Client: The target is a bacterial isocitrate lyase/phosphoenolpyruvate mutase family protein.

Target sequence: MTDPQSKFERFRALHTRDRAFVIPNPLDAGTARLLTRLGFEALATTSAGYAFAKARRDAPGSLTRDEILANAAEIVAATDLPVSADLQDGFGAAPDCRAETIRQACDIGLVGGSIEDPTADPAAPIHDFDLAVERIQAAAEAARGRPFLLTAVTR

Starting minibinder sequence: DDFEGRFFLLIIIELPDSEVNVYFEFDKNFKLLLQNVYTDDPSLSVKVKVSYKDDVLTITITIKDKDDQ

The two are predicted to dock like this:
């Protein structure tokens, strides 16, 4: 099977080339196999899609870290494509919780993971976005030197 | 340690009708090695400023409508 370092280099290359790519969202192993056959270059998990498929709410605290990572692991095992995961808010405000989430994501063979980092002021204008890496510093340290792309999503 | 301690970061800014993606690679000392900006909205101007000071890495992304110059 393709090792995570080889998958990561393919994933990294998608972000440095001049051409955009589409990253679809499988729900499980079956959809991951289908999307791989369709010729996509990478896959991303979706907590909203997974919650819907299980008739669960996609709300804070509704899904556990273990549930999200088990879904991601199924998808990683079903494809040779690089897989990035929706890790929601990182499953705890404490820096150690975010770091542990990233370590576990790396260990199951993910090449990336996204953590939502909402703005402190949701009414703020969209013209200037400041991201202090301090808020994600423990997650960044856990990912550093690993074949893993940390993603911060903000609005 | 793999990748010589390099750190790989993607910032996604979700706007109501568009998206701005900024990809970064940093070395082990937080020196910027590579930056790539993508947006699906050609009307946007995106400026990126990276600062590392007092052990804090700060990334400022400024998004403007090109016509507001």
């Amino acid at each position: 099977m393709t090792d995570p370092q080889s998958k990561f280099e393919r994933f990294r290359a998608l972000h440095t080339r001049d051409r955009a790519f589409v990253i679809p969202n499988p729900l499980d192993a079956g959809t991951a196999r289908l999307l791989t056959r369709l010729g996509f270059e990478a896959l991303a998990t979706t907590s909203a899609g997974y919650a819907f498929a299980k008739a669960r709410r996609d709300a804070p605290g509704s899904l556990t870290r273990d549930e999200i990572l088990a879904n991601a692991a199924e998808i990683v095992a079903a494809t040779d494509l690089p897989v990035s995961a929706d890790l929601q808010d990182g499953f705890g405000a404490a820096p150690d919780c975010r770091a542990e989430t990233i370590r576990q994501a790396c260990d199951i063979g993910l090449v990336g993971g996204s953590i939502e980092d909402p703005t402190a002021d949701p009414a703020a204008p969209i013209h200037d976005f400041d991201l202090a890496v301090e808020r994600i510093q423990a997650a960044a340290e856990a990912a550093r030197g690993r074949p893993f792309l940390l993603t911060a999503v903000t609005r | 340690d793999d990748f010589e301690g390099r750190f790989f970061l993607l910032i996604i800014i979700e706007l109501p009708d568009s998206e701005v993606n900024v990809y970064f690679e940093f070395d082990k000392n937080f020196k910027l090695l590579l930056q790539n900006v993508y947006t699906d909205d050609p009307s946007l101007s995106v400026k990126v400023k990276v600062s590392y000071k007092d052990d804090v890495l700060t990334i400022t992304i400024t998004i403007k409508d090109k016509d507001d110059q």

Consultant: All the structures and binding effects here come from computation, not from measurement.

Client: What's the binding outcome of I63→F with K64→A in the binder?

Consultant: A predicted reduction, so the starting design stays. In binder strand 5, I63 rests against target F129 and makes a backbone hydrogen bond with target H127. Phenylalanine keeps F129 and reaches target I126 but loses that bond, while A64 only grazes H127. Disturbed strand pairing may be the cost, though neither replacement is tested alone.

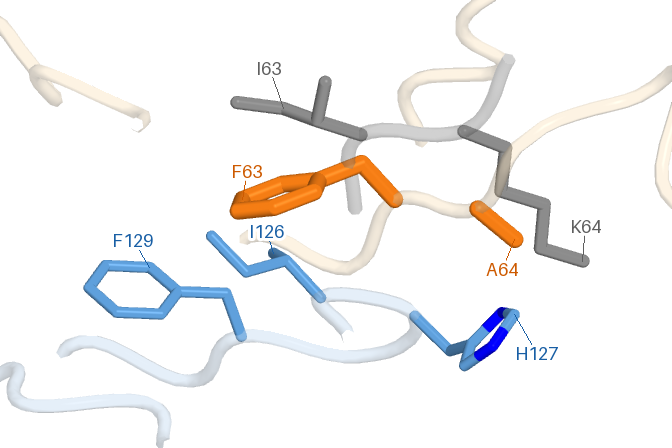
I63→F and K64→A beside target I126, H127 and F129, with old side chains gray, new ones orange and target residues blue. In every panel, a dashed line is a polar contact in that particular model; some don't hold up in repeat predictions, and the text doesn't count them.

Client: K28→D with K64→Q: keep or toss, binding-wise?

Consultant: Either. Predicted binding is unaffected, and the pair isn't carried forward. The binder's loop residue 28 gives up a hydrogen bond from its backbone to target R144, and position 64 has no steady contact before or after. That loop bond seems dispensable.

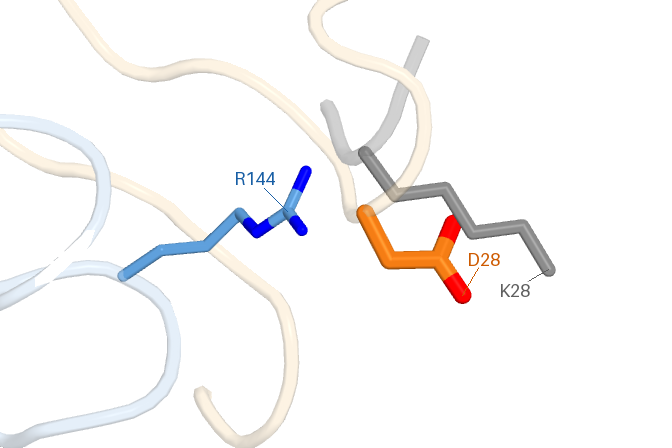
K28→D beside target R144.

Client: Does I12→Y with T62→Y improve this binder's affinity for the target?

Consultant: No, predicted affinity drops, so both are set aside. In binder strand 1, Y12 keeps the backbone bonds to target A152 and T154 and the contact with V153, but leaves T151. In strand 5, Y62 lies against target D128 where threonine offers a hydrogen bond. Either ring may be too bulky for its site.

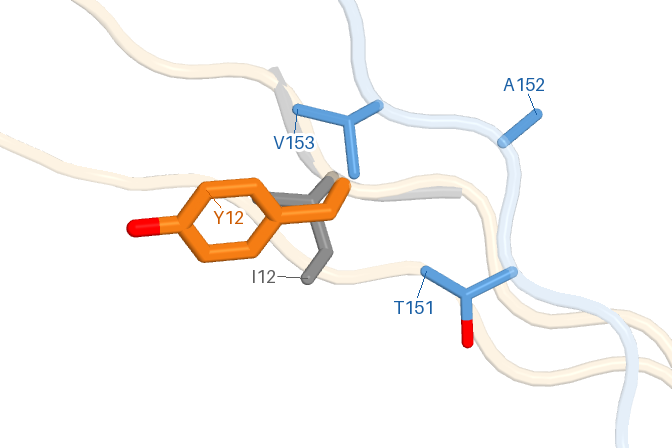
I12→Y with target T151, A152 and V153.

Client: For the F3→Y candidate, which direction does binding move, if any?

Consultant: No change is predicted, so F3 stays. This binder loop residue nestles among target Q5, F8, G145, R146 and P147. Tyrosine preserves all of that and adds a hydrogen bond to target E9, which perhaps only repays the cost of taking those polar groups away from water.

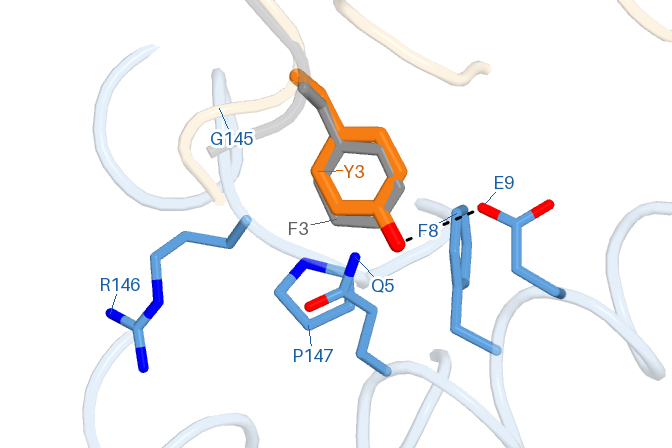
F3→Y among target Q5, F8, E9, G145, R146 and P147.

Client: Would you keep the F7→W candidate or drop it?

Consultant: Either way; modelled binding doesn't shift, and F7 remains. In binder strand 1, phenylalanine touches target A140 and L150. The larger tryptophan keeps A140 and exchanges L150 for target R144, apparently an even trade.

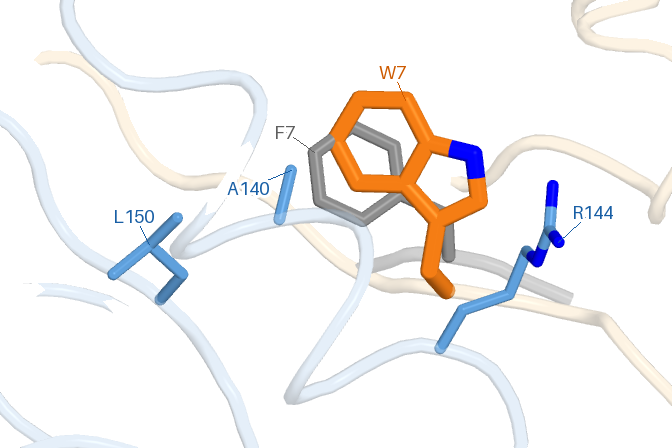
F7→W near target A140, R144 and L150.

Client: What's the binding outcome of D2→P with F3→P?

Consultant: No meaningful shift is predicted, and neither is adopted. Of the target residues around the binder's F3 ring, proline retains only P147. Binder position 2 goes from brushing target G145 to resting on target Q5. That may compensate, or this loop may simply contribute less than its broad contact suggests.

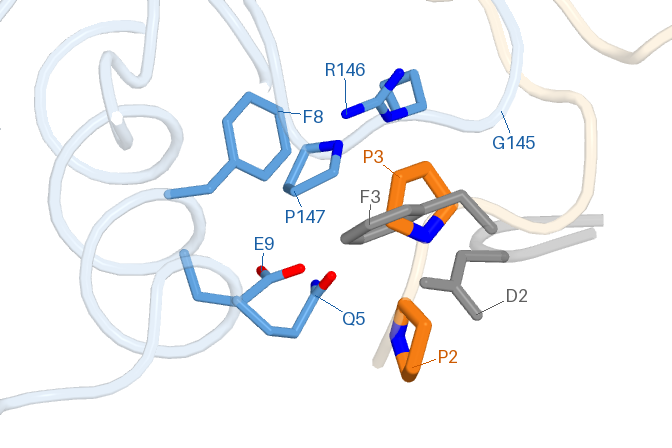
D2→P and F3→P near target Q5, F8, E9, G145, R146 and P147.

Client: L34→D with K64→E: keep or toss?

Consultant: Toss; predicted binding worsens. L34, in binder strand 3, sits against target T16, which aspartate scarcely reaches. Binder position 64 still has no steady partner. Trading a hydrophobic contact for a charge is a plausible cause, but the charge reversal at 64 could contribute.

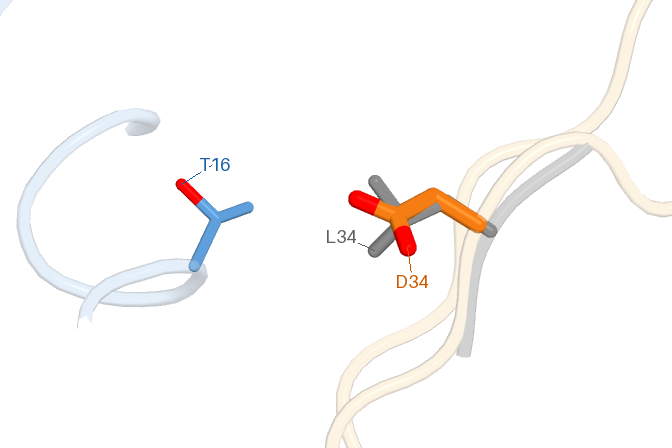
L34→D beside target T16.

Client: Can you tell me whether V56→N with I61→N improves affinity?

Consultant: Yes, predicted affinity improves, making this the best design so far. Both sit in binder strand 5. Position 56 skims target E134 and now Q137 too, while position 61 keeps its backbone bond with target F129. Two hydrophobic side chains become polar, but the contacts don't explain the gain or show which replacement matters.

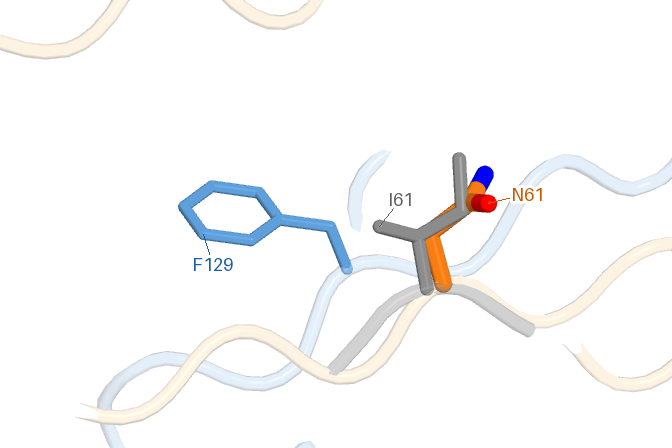
I61→N beside target F129.

Client: For G5→D with N61→I, what is the direction of any change in binding?

Consultant: Sharply downward in the prediction, so G5 and N61 stay. The restored isoleucine keeps the backbone bond with target F129. In the binder's loop, D5 loses glycine's faint touch on target G145, and nearby binder F7 leaves target L150. The loop may need glycine's flexibility, or the reversal may undo the earlier gain; this pair can't separate the two.

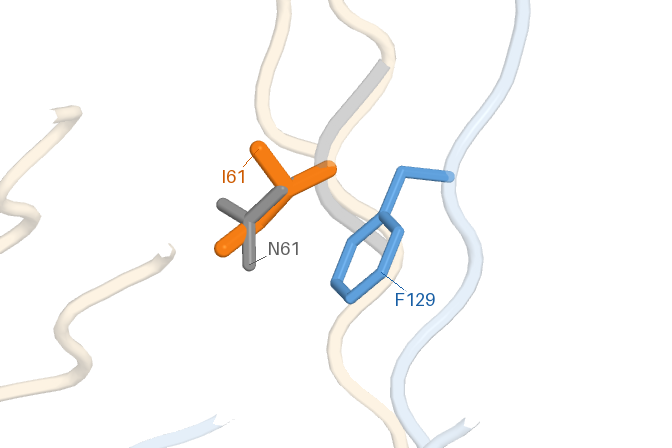
N61→I beside target F129.

Client: Would you keep or drop F7→Y with T62→R?

Consultant: Drop it; computed binding suffers. Binder Y7 leaves target L150, reaches E141 and R144, and hydrogen-bonds to E141. Binder R62 keeps threonine's contact with target D128 and adds I126, without forming a salt bridge. The broader contacts don't account for the decline, and neither replacement can be singled out.

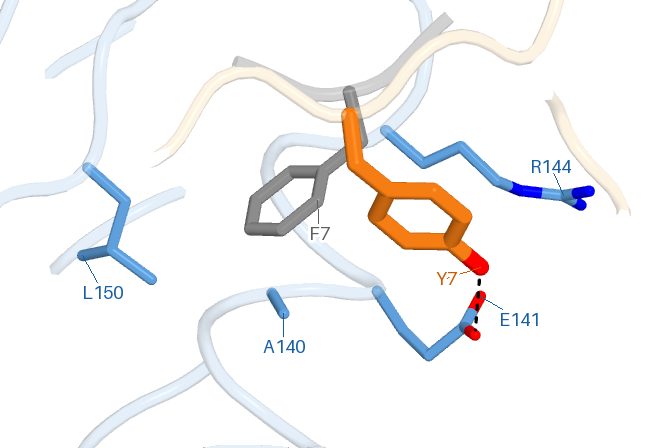
F7→Y among target A140, E141, R144 and L150.

Client: What's the binding outcome of F3→Y on the best design so far?

Consultant: Again no meaningful predicted shift, so F3 stays. Tyrosine holds the ring's existing contacts, adds target G145 and hydrogen-bonds to target E9. In both backgrounds, that bond brings no evident benefit.

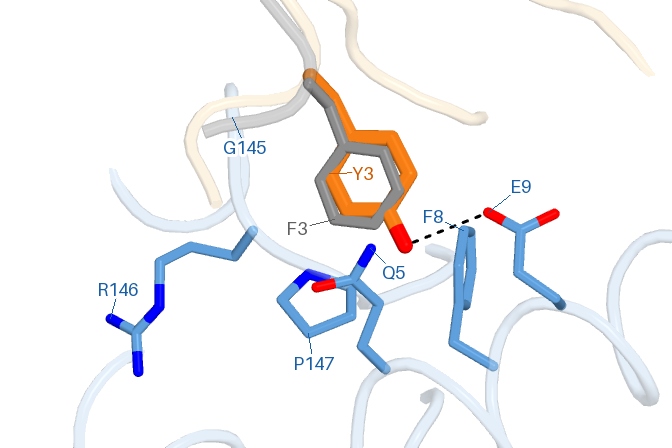
F3→Y with target Q5, F8, E9, G145, R146 and P147.

Client: I12→M with K64→Q: keep or toss, binding-wise?

Consultant: Either. Binding is expected to be unaffected, and neither is retained. Binder M12 loses target T151 but keeps V153 and the backbone bonds, while position 64 shifts a glancing contact from target H127 to I126. Since tyrosine at 12 also loses T151, that loss alone probably doesn't explain the earlier decline.

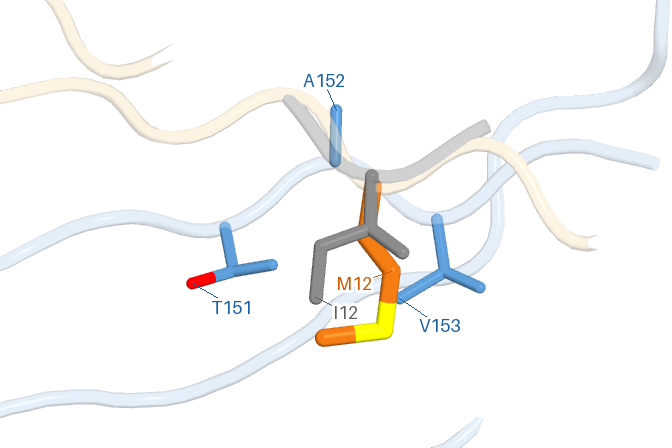
I12→M beside target T151, A152 and V153.

Client: Does I12→T alone improve affinity?

Consultant: No, predicted affinity is steady, so the best design so far is unchanged. Threonine also gives up target T151 while holding V153 and the backbone bonds to A152 and T154. The backbone here appears to matter more than a large hydrophobic side chain.

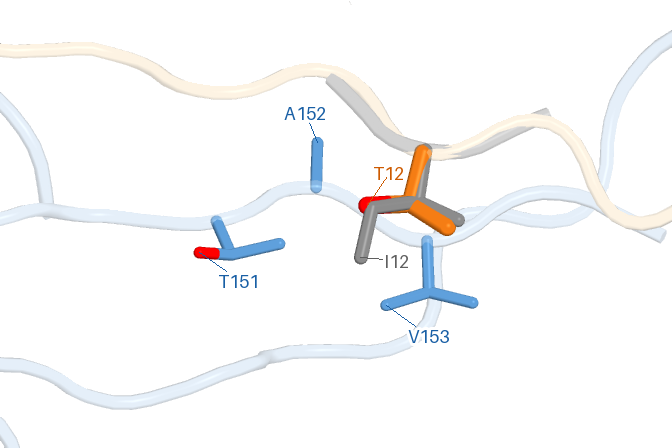
I12→T beside target T151, A152 and V153.

Client: For F7→L, which way does binding move, if at all?

Consultant: Upward: predicted binding improves, and L7 joins the best design so far. Leucine keeps target A140 and lets go of L150, while binder F3 picks up target G145. A smaller, nonaromatic side chain may fit more comfortably against the target helix, though the contacts alone don't establish that.

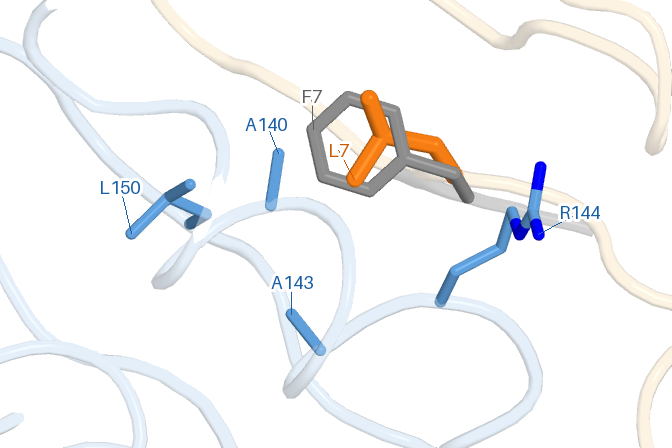
F7→L near target A140, A143, R144 and L150.

Client: Would you keep the I13→V candidate or drop it?

Consultant: Drop it; modelled binding suffers. In binder strand 1, both side chains touch target F129 and T154, so no partner is lost. Valine is one carbon smaller and presumably fills that space less snugly.

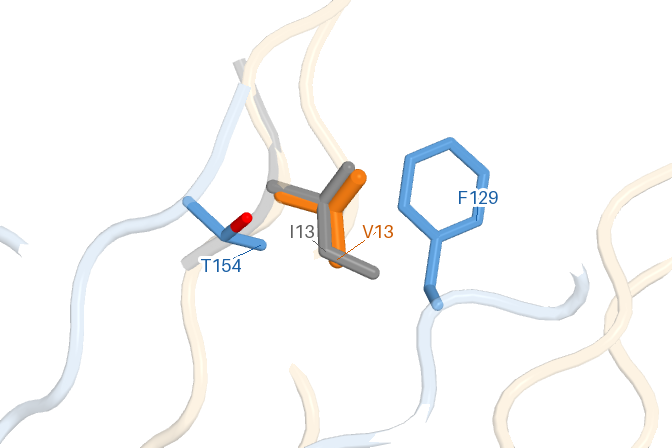
I13→V beside target F129 and T154.

Client: What's the binding outcome of L7→M with E25→Q?

Consultant: A large predicted reduction, so both are rejected. Beforehand, binder L7 rests on target A140, and E25 in binder strand 2 forms a salt bridge with target R12. The candidate can't be placed reliably on the target, so its contacts are unknown. Neutral glutamine can't make that salt bridge, which is a plausible cause, but methionine may share the blame.

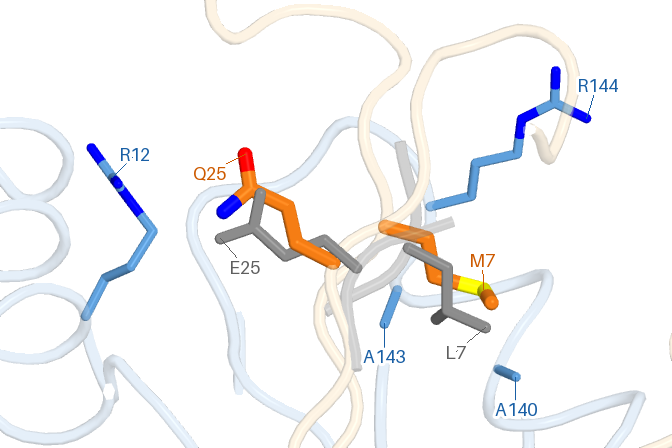
L7→M and E25→Q with target R12, A140, A143 and R144.

Client: I12→T with Y38→Q: keep or toss?

Consultant: Keep; predicted binding improves, and both enter the best design so far. In binder strand 3, Y38 hardly reaches target A20. Glutamine hydrogen-bonds to the backbone of target L14, R17 and R19 and lies against H15 and A20, while binder N36 gains a bond to the R17 backbone. Binder T12 again loses target T151 and keeps its strand pairing. Because I12→T alone is neutral in an earlier background, Q38 probably supplies the gain, its amide able to both donate and accept hydrogen bonds.

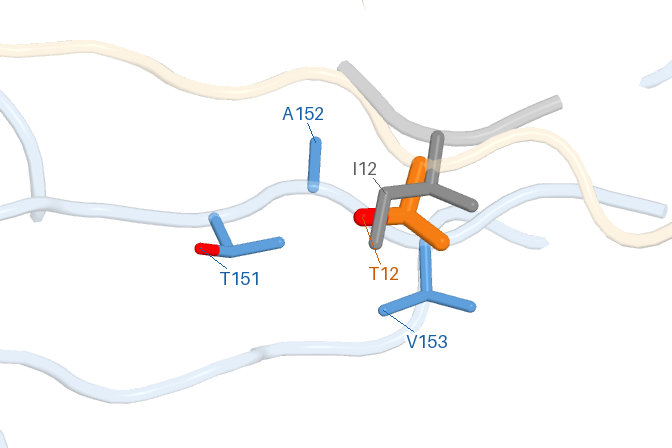
I12→T with target T151, A152 and V153.

Client: Can you tell me whether Q38→F improves affinity?

Consultant: No, predicted affinity drops, so Q38 stays. Phenylalanine still touches target H15, but its ring can't replace the hydrogen bonds to the target backbone, and binder N36 loses its bond to target R17. This single replacement supports the value of a polar amide at 38.

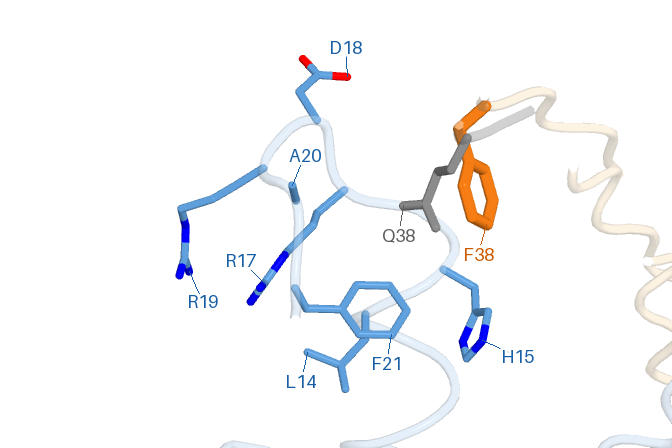
Q38→F among target L14, H15, R17, R19 and A20.

Client: Which design comes out best overall?

Consultant: The one carrying F7→L, I12→T, Y38→Q, V56→N and I61→N. It is predicted to bind far better than the starting design, and its interface is modelled with confidence.

Its sequence: DDFEGRLFLLITIELPDSEVNVYFEFDKNFKLLLQNVQTDDPSLSVKVKVSYKDDNLTITNTIKDKDDQ

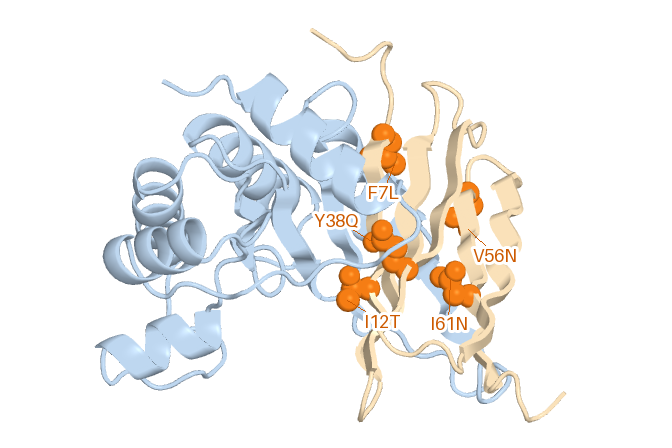
The whole final complex, with the target pale blue, the binder pale orange and the side chains that differ from the start as orange spheres.

Client: What does this target want from a binder?

Consultant: The predictions favor backbone pairing along two target strands. Binder residues 8, 10, 12 and 14 pair with target L150, A152 and T154, while binder residues 57, 59, 61 and 63 pair with target V133, L131, F129 and H127.

Along binder strand 1, they favor well-sized hydrophobic side chains: leucine over an aromatic ring at 7, against target A140, and isoleucine over valine at 13, against target F129 and T154. Position 12 accepts isoleucine, methionine or threonine. Elsewhere in the binder they favor amides: glutamine at 38, alongside N36, to bond with the target backbone from L14 to R19, and asparagines at 56 and 61, supported only as a pair.

They disfavor phenylalanine at 38. With less certainty, because the replacements come in pairs, they also argue for keeping the binder's G5, the E25 salt bridge to target R12 and a hydrophobic L34, and for avoiding bulkier residues at 62 and 63. Extra contact alone is a poor guide: a new hydrogen bond from binder position 3 leaves predicted binding unchanged, while leucine at 7 improves it despite touching less of the target.